The target is a bacterial Nudix hydrolase domain-containing protein.

Target sequence: MTAVLAAGCVLWRRCPGPGEAAVEVAVVHRPKYDDWSLPKGKLKRGEPAEAGAVREVLEETGMTCRLGPFLATVRYVLADGRTKEVRYWAAEATGGTFVPNREVDAVRWLPPRAARGLLTQERDVQLVAALVGVLGEG

Starting nanobody binder, numbered sequentially along its chain: QVQLVESGGGLVRTGGSLRLSCAASGSIDGNAAWKWYRQAPGLQREWIATILSGGIEIYASSVEGRFTGSRENEETVYLYLNNLEPEDTAVYYCEVWFTDTNKSYWGQGTQVTVSS

Computed backbone of the complex, before any changes:
Amino acid sequence: MTAVLAAGCVLWRRCPGPGEAAVEVAVVHRPKYDDWSLPKGKLKRGEPAEAGAVREVLEETGMTCRLGPFLATVRYVLADGRTKEVRYWAAEATGGTFVPNREVDAVRWLPPRAARGLLTQERDVQLVAALVGVLGEG
Amino acid sequence: QVQLVESGGGLVRTGGSLRLSCAASGSIDGNAAWKWYRQAPGLQREWIATILSGGIEIYASSVEGRFTGSRENEETVYLYLNNLEPEDTAVYYCEVWFTDTNKSYWGQGTQVTVSS
Repeated sequence: MTAVLAAGCVLWRRCPGPGEAAVEVAVVHRPKYDDWSLPKGKLKRGEPAEAGAVREVLEETGMTCRLGPFLATVRYVLADGRTKEVRYWAAEATGGTFVPNREVDAVRWLPPRAARGLLTQERDVQLVAALVGVLGEG
Repeated sequence: QVQLVESGGGLVRTGGSLRLSCAASGSIDGNAAWKWYRQAPGLQREWIATILSGGIEIYASSVEGRFTGSRENEETVYLYLNNLEPEDTAVYYCEVWFTDTNKSYWGQGTQVTVSS
């Protein structure tokens, strides 16, 4: 098998505070690439993609979450010629605390428009748009 | 101004396949996003696929595993529709979105009808 399999989430929460409810998404900074992205990682051998998505959210952001709808699959070819396939779910944060780690040294919670402006890769921008579509049709 | 024309729709039986094309009136910047949507009667338009530069493909959960997009060249993308079901019956639209200017151009759509 030549494909690299990974799973990740568009991790979201309701924004507490006065006024109308707002949605924020978590974007993570990866020091290895000096970029902002969404939490994701390679599946372990035999690991279901849903379980991997939840595990990667916890490992990278410190958040527990409730897994929501499957949003999308992203496919591309890596430099070594292998295909990478990342499956993404919506995930609502339910608790936890971020602690900087080797893969992620910062997490920002941003409204979708601001998140799209910070995310380094256009593919991640499309995933935030997909989340907005499932949470509330505008 | 960019004009887009979708083609390749038609009537097909359940389980069948089609190839849709989206052709632009001129060469499209490689950084633009090519997107596919569909709209069944009485429903809202549904995003189904995005094709980006560098061979990056994004598929909505509703079509994952059955539809495959590809970029043929600077003017044309395809969408391969496989294992079609009656629920896939819709008008299929192509959009080109220029991320740097946030401008979009749309085609007029091509009808896909899947019969039992």

All structures and binding changes here are computed predictions, not measurements.

Step 1. Does T50V weaken or strengthen the binder's association with the target?

Prediction: Weakens it. In the binder's CDR2, T50 only grazes target Q126. Valine sits more closely against it, and binder E57 gains a salt bridge to target R75. These gains do not explain the decline, though losing a hydroxyl beside a polar glutamine may matter.

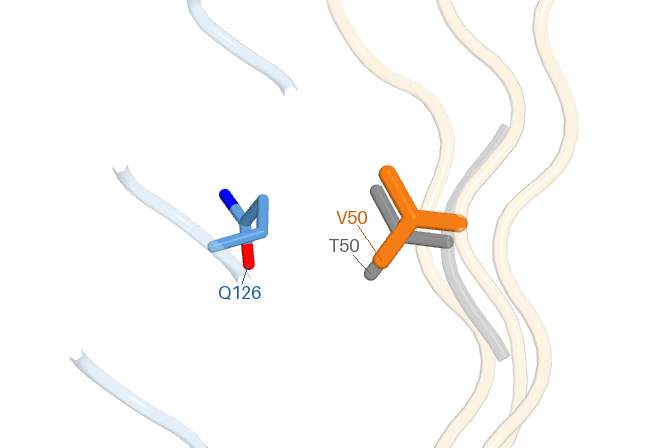
T50V beside target Q126, with the old side chain gray, the new one orange and target residues blue. Each close-up shows one of several predicted models, with close polar atoms joined by dashes; a bond that most other predictions lack is treated as absent in the text.

Step 2. Weaker or stronger: the binder with I58M?

Prediction: Much weaker. I58, in CDR2, rests against target V74, R123 and Q126, and the longer methionine also reaches L127. However, binder framework residue S61 loses its hydrogen bonds to the backbone of target F70 and L71, and binder E64 leaves F70. The extra reach seems to cost this parent sequence its framework contacts.

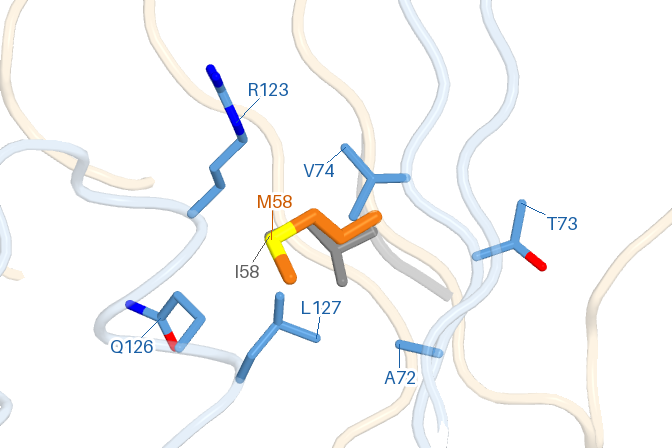
I58M with target V74, R123, Q126 and L127.

Step 3. Does N31Y hurt or help binding to the target?

Prediction: Hurts it badly. Neither asparagine nor tyrosine at this CDR1 position keeps a steady contact with the target, so the contacts offer no explanation.

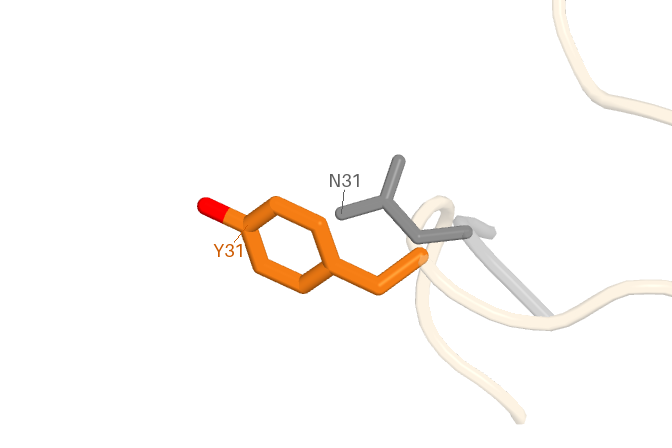
N31Y, with no target residue close enough to draw.

Step 4. Suppose S53G were present. Would the nanobody become a poorer binder?

Prediction: Yes, a poorer one. This CDR2 position has no lasting target contact before or after. Glycine may loosen the loop that carries the contacting residues.

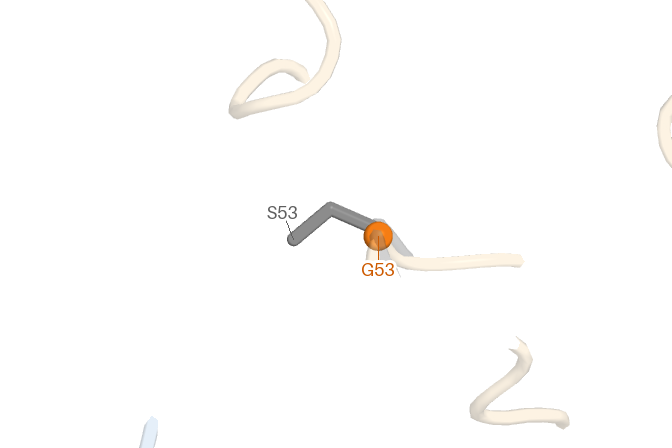
S53G, with no target residue near enough to show.

Step 5. Does Y59F weaken or strengthen the association?

Prediction: Weakens it greatly. Y59, in CDR2, makes a backbone-to-backbone hydrogen bond with target strand residue T73 and lies against R75. Phenylalanine removes only the hydroxyl, yet the variant cannot be placed reliably on the target. The hydroxyl may matter, but the backbone bond does not directly require it.

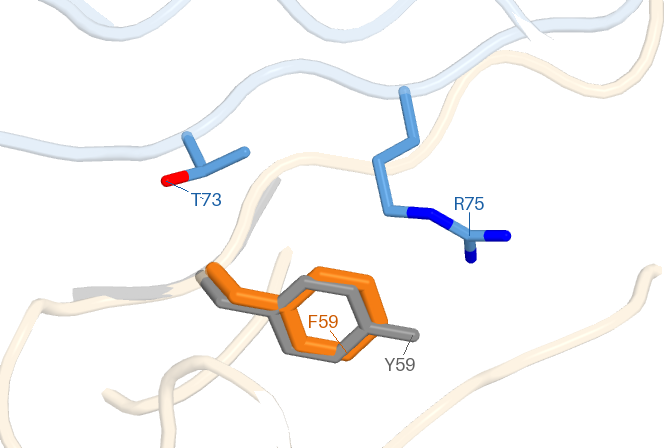
Y59F with target T73 and R75.

Step 6. Weaker or stronger: the binder with T99K?

Prediction: Much stronger. T99, in CDR3, only brushes E122 on the target's helix. Lysine lies along that glutamate and forms a salt bridge, so its length and positive charge probably both help. T99K joins the parent sequence.

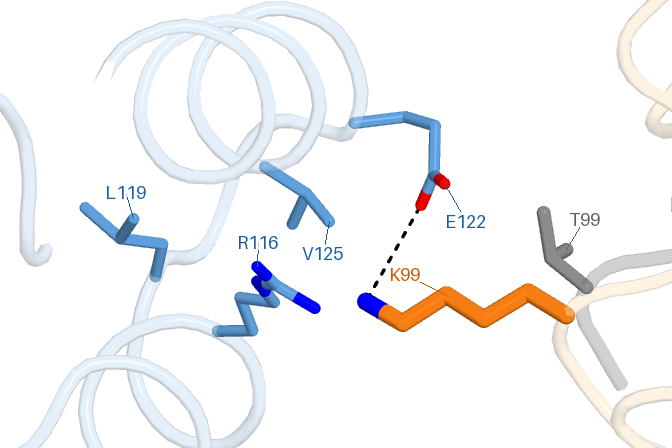
T99K with target R116, L119, E122 and V125.

Step 7. With K99 in place, does I58M hurt or help binding?

Prediction: Hurts it badly. Methionine again adds target L127, and binder S61 again loses its hydrogen bonds to target F70 and L71. A hydrogen bond that binder T50 makes to target Q126 in this parent sequence also disappears. The gain at L127 apparently cannot offset these losses.

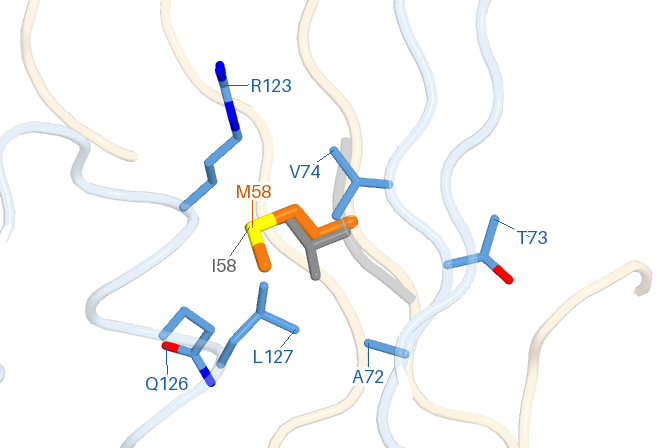
I58M in the T99K background, with target V74, R123, Q126 and L127.

Step 8. Suppose L52I/I58Y were present. Would the nanobody become a poorer binder?

Prediction: Yes, a far poorer one. In the parent sequence, CDR2 residue L52 leans on target E122 and R123, while I58 sits between the target's strand and helix. The variant has no dependable binding position. Tyrosine may crowd that space, but the two edits cannot be judged separately.

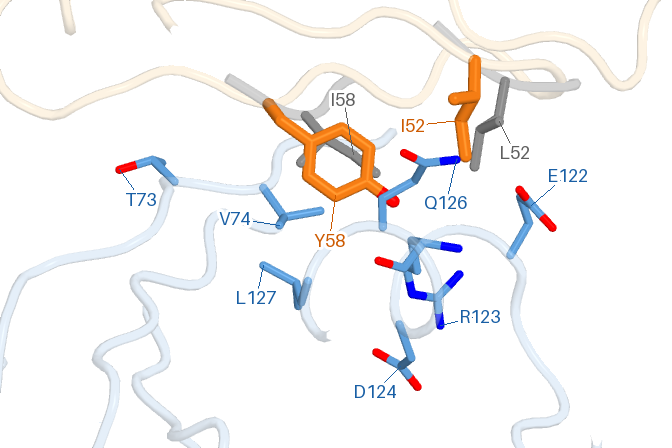
L52I/I58Y with target V74, E122, R123, Q126 and L127.

Step 9. Does G55V weaken or strengthen the association?

Prediction: Weakens it sharply. Glycine and valine both merely skim target R75 and Y76, so the contacts do not account for this. The CDR2 turn may need a backbone shape that glycine adopts more easily.

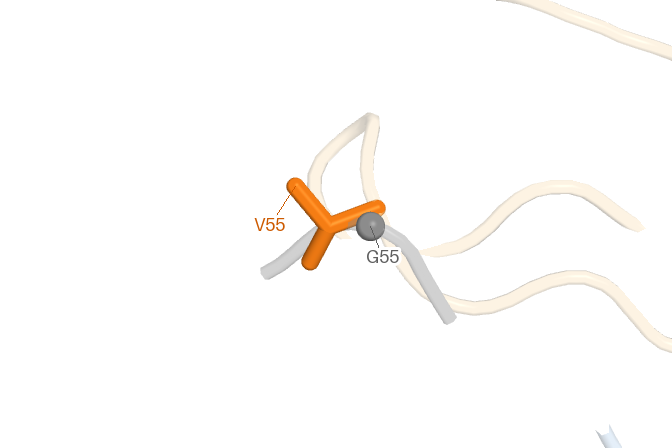
G55V, with no target residue close enough to draw.

Step 10. Weaker or stronger: the binder with K35H/Y59H?

Prediction: Much weaker. K35, in CDR1, hydrogen bonds to target Q126, which the shorter histidine hardly reaches. H59 keeps the backbone bond to target T73 and hydrogen bonds to R75. Elsewhere, binder T50 loses its bond to Q126 and binder E64 leaves T73. Reduced bonding to Q126 may contribute, though neither edit is isolated.

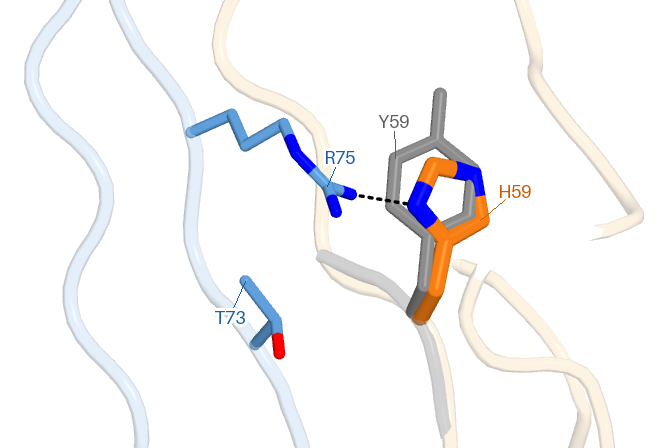
Y59H with target T73 and R75.

Step 11. Does K35L/I56F hurt or help binding?

Prediction: Hurts it badly. Leucine cannot reproduce K35's hydrogen bond to target Q126, and phenylalanine adds bulk where CDR2 residue I56 meets target Y76 and R123. No trustworthy arrangement of the complex emerges, and either edit could be responsible.

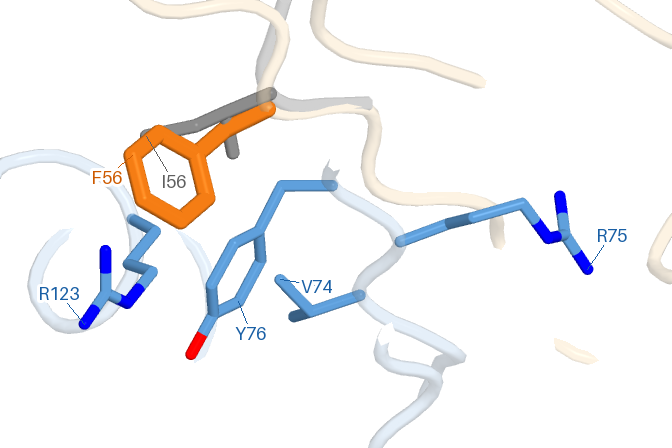
I56F laid onto the parent sequence's pose, with target V74, R75, Y76 and R123.

Step 12. Suppose L52Y/I56T were present. Would the nanobody become a poorer binder?

Prediction: No, a better one. Y52 keeps leucine's contacts with target E122 and R123 and adds a hydrogen bond to the E122 backbone. The smaller T56 still meets target Y76 and R123. Binder K35 loses its bond to target Q126, and binder W47 leaves target A72. More polar side chains may suit this charged surface, but the credit belongs to the pair. Both edits join the parent sequence.

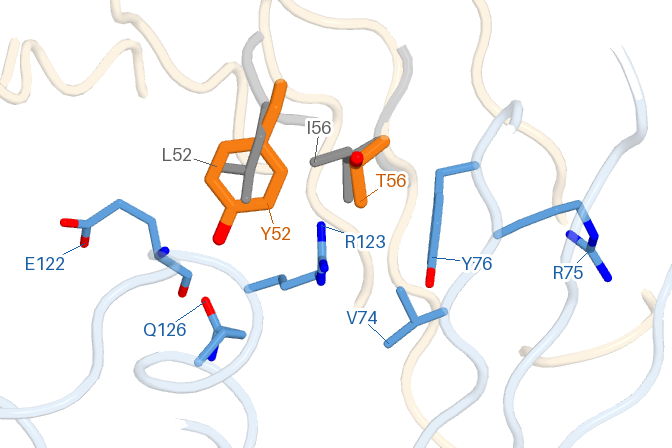
L52Y/I56T with target Y76, E122 and R123.

Step 13. Does G55W/I58V weaken or strengthen the association?

Prediction: Weakens it greatly. For all its size, W55 only skims target R75 and Y76. The shorter V58 keeps target V74 and R123 but loses Q126. A strained turn, an underfilled space or both could be the cause.

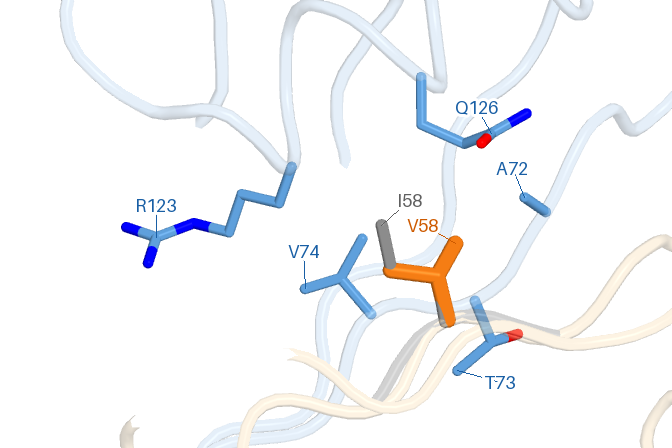
I58V with target V74, R123 and Q126.

Step 14. Weaker or stronger: the binder with Y52T?

Prediction: Neither, it is about the same. Threonine gives up tyrosine's hydrogen bond and close fit, only brushing target E122, and binder K99 loses its salt bridge to that residue. These losses cost surprisingly little, suggesting that the tyrosine is not essential. The parent sequence keeps Y52.

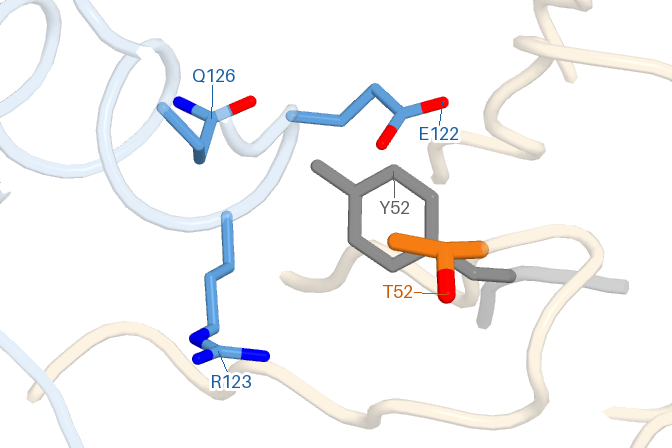
Y52T with target E122, R123 and Q126.

Step 15. With Y52, T56 and K99 in place, does I58M hurt or help binding?

Prediction: Helps it. Methionine reaches target L127 as before, but this time binder S61 keeps its backbone partners. Binder K35 gains a salt bridge to target E122, W47 returns to target A72, and Y52 shifts its hydrogen bond from the E122 backbone to the side chain. Binder T50 and E64 lose hydrogen bonds to target Q126 and T73, respectively. The changed neighbours at 52 and 56 may let methionine fit without dislodging S61. I58M joins the parent sequence.

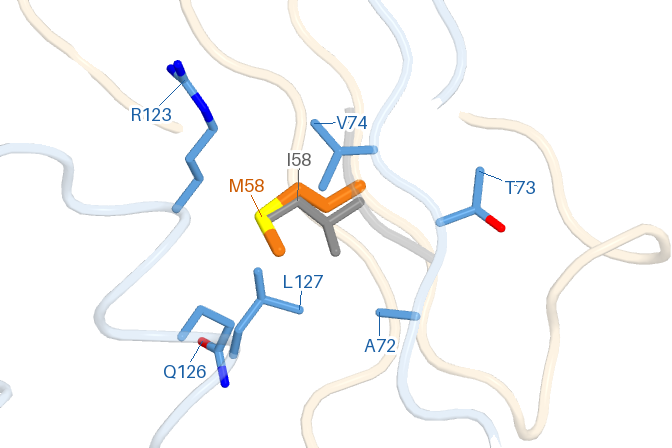
I58M in the L52Y/I56T/T99K background, with target V74, R123, Q126 and L127.

Step 16. Suppose D100E were present. Would the nanobody become a poorer binder?

Prediction: No, about as good as before. The edit lengthens a CDR3 side chain while keeping its charge, and neither version makes steady contact with the target. The parent sequence keeps D100.

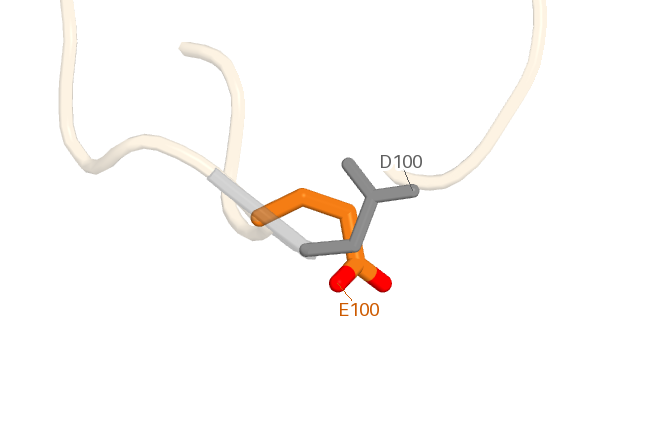
D100E, with no target residue near enough to show.

The best design carries L52Y/I56T/I58M/T99K and is predicted to bind far better than the starting nanobody, through a confidently modelled interface.

Its sequence: QVQLVESGGGLVRTGGSLRLSCAASGSIDGNAAWKWYRQAPGLQREWIATIYSGGTEMYASSVEGRFTGSRENEETVYLYLNNLEPEDTAVYYCEVWFKDTNKSYWGQGTQVTVSS

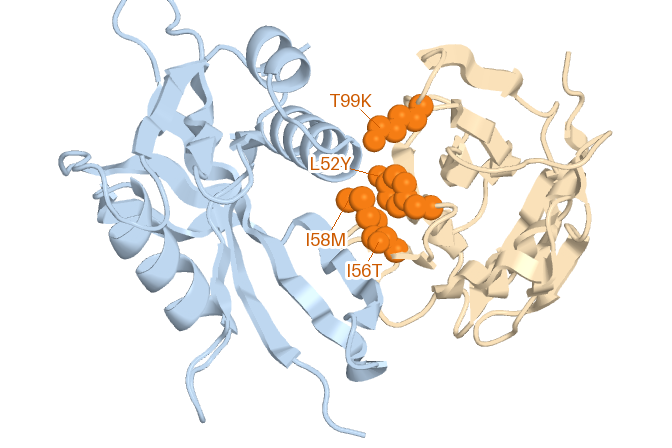
The whole final complex, with the target pale blue, the binder pale orange and the side chains that differ from the start as orange spheres.

The predictions favor a binder that follows the target's strand while also holding its helix. Along the strand and the loop before it, binder E57, Y59 and S61 hydrogen bond to the backbone of target R75, T73, L71 and F70. The acidic E57 and E64 pair with target R75, while binder T56 meets Y76 and W47 covers A72 and Q126.

At the helix, the predictions favor positive and hydrogen-bonding side chains around target E122, which binder K35, Y52 and W97 engage in the final model. Lysine at 99 brings a large predicted gain, although its salt bridge is not among that model's contacts. Position 52 accepts tyrosine or threonine alongside T56. Position 58 suits a nonaromatic hydrophobic side chain spanning target V74, R123 and Q126, with methionine favored only once Y52 and T56 are present.

The predictions argue against loosening S61's backbone bonds and against replacing binder G55 or Y59. They also favor keeping T50, and N31 and S53 even though these two make no steady contact. Replacing K35, or placing an aromatic ring at 56 or 58, looks unfavorable too, but that evidence comes only from paired edits.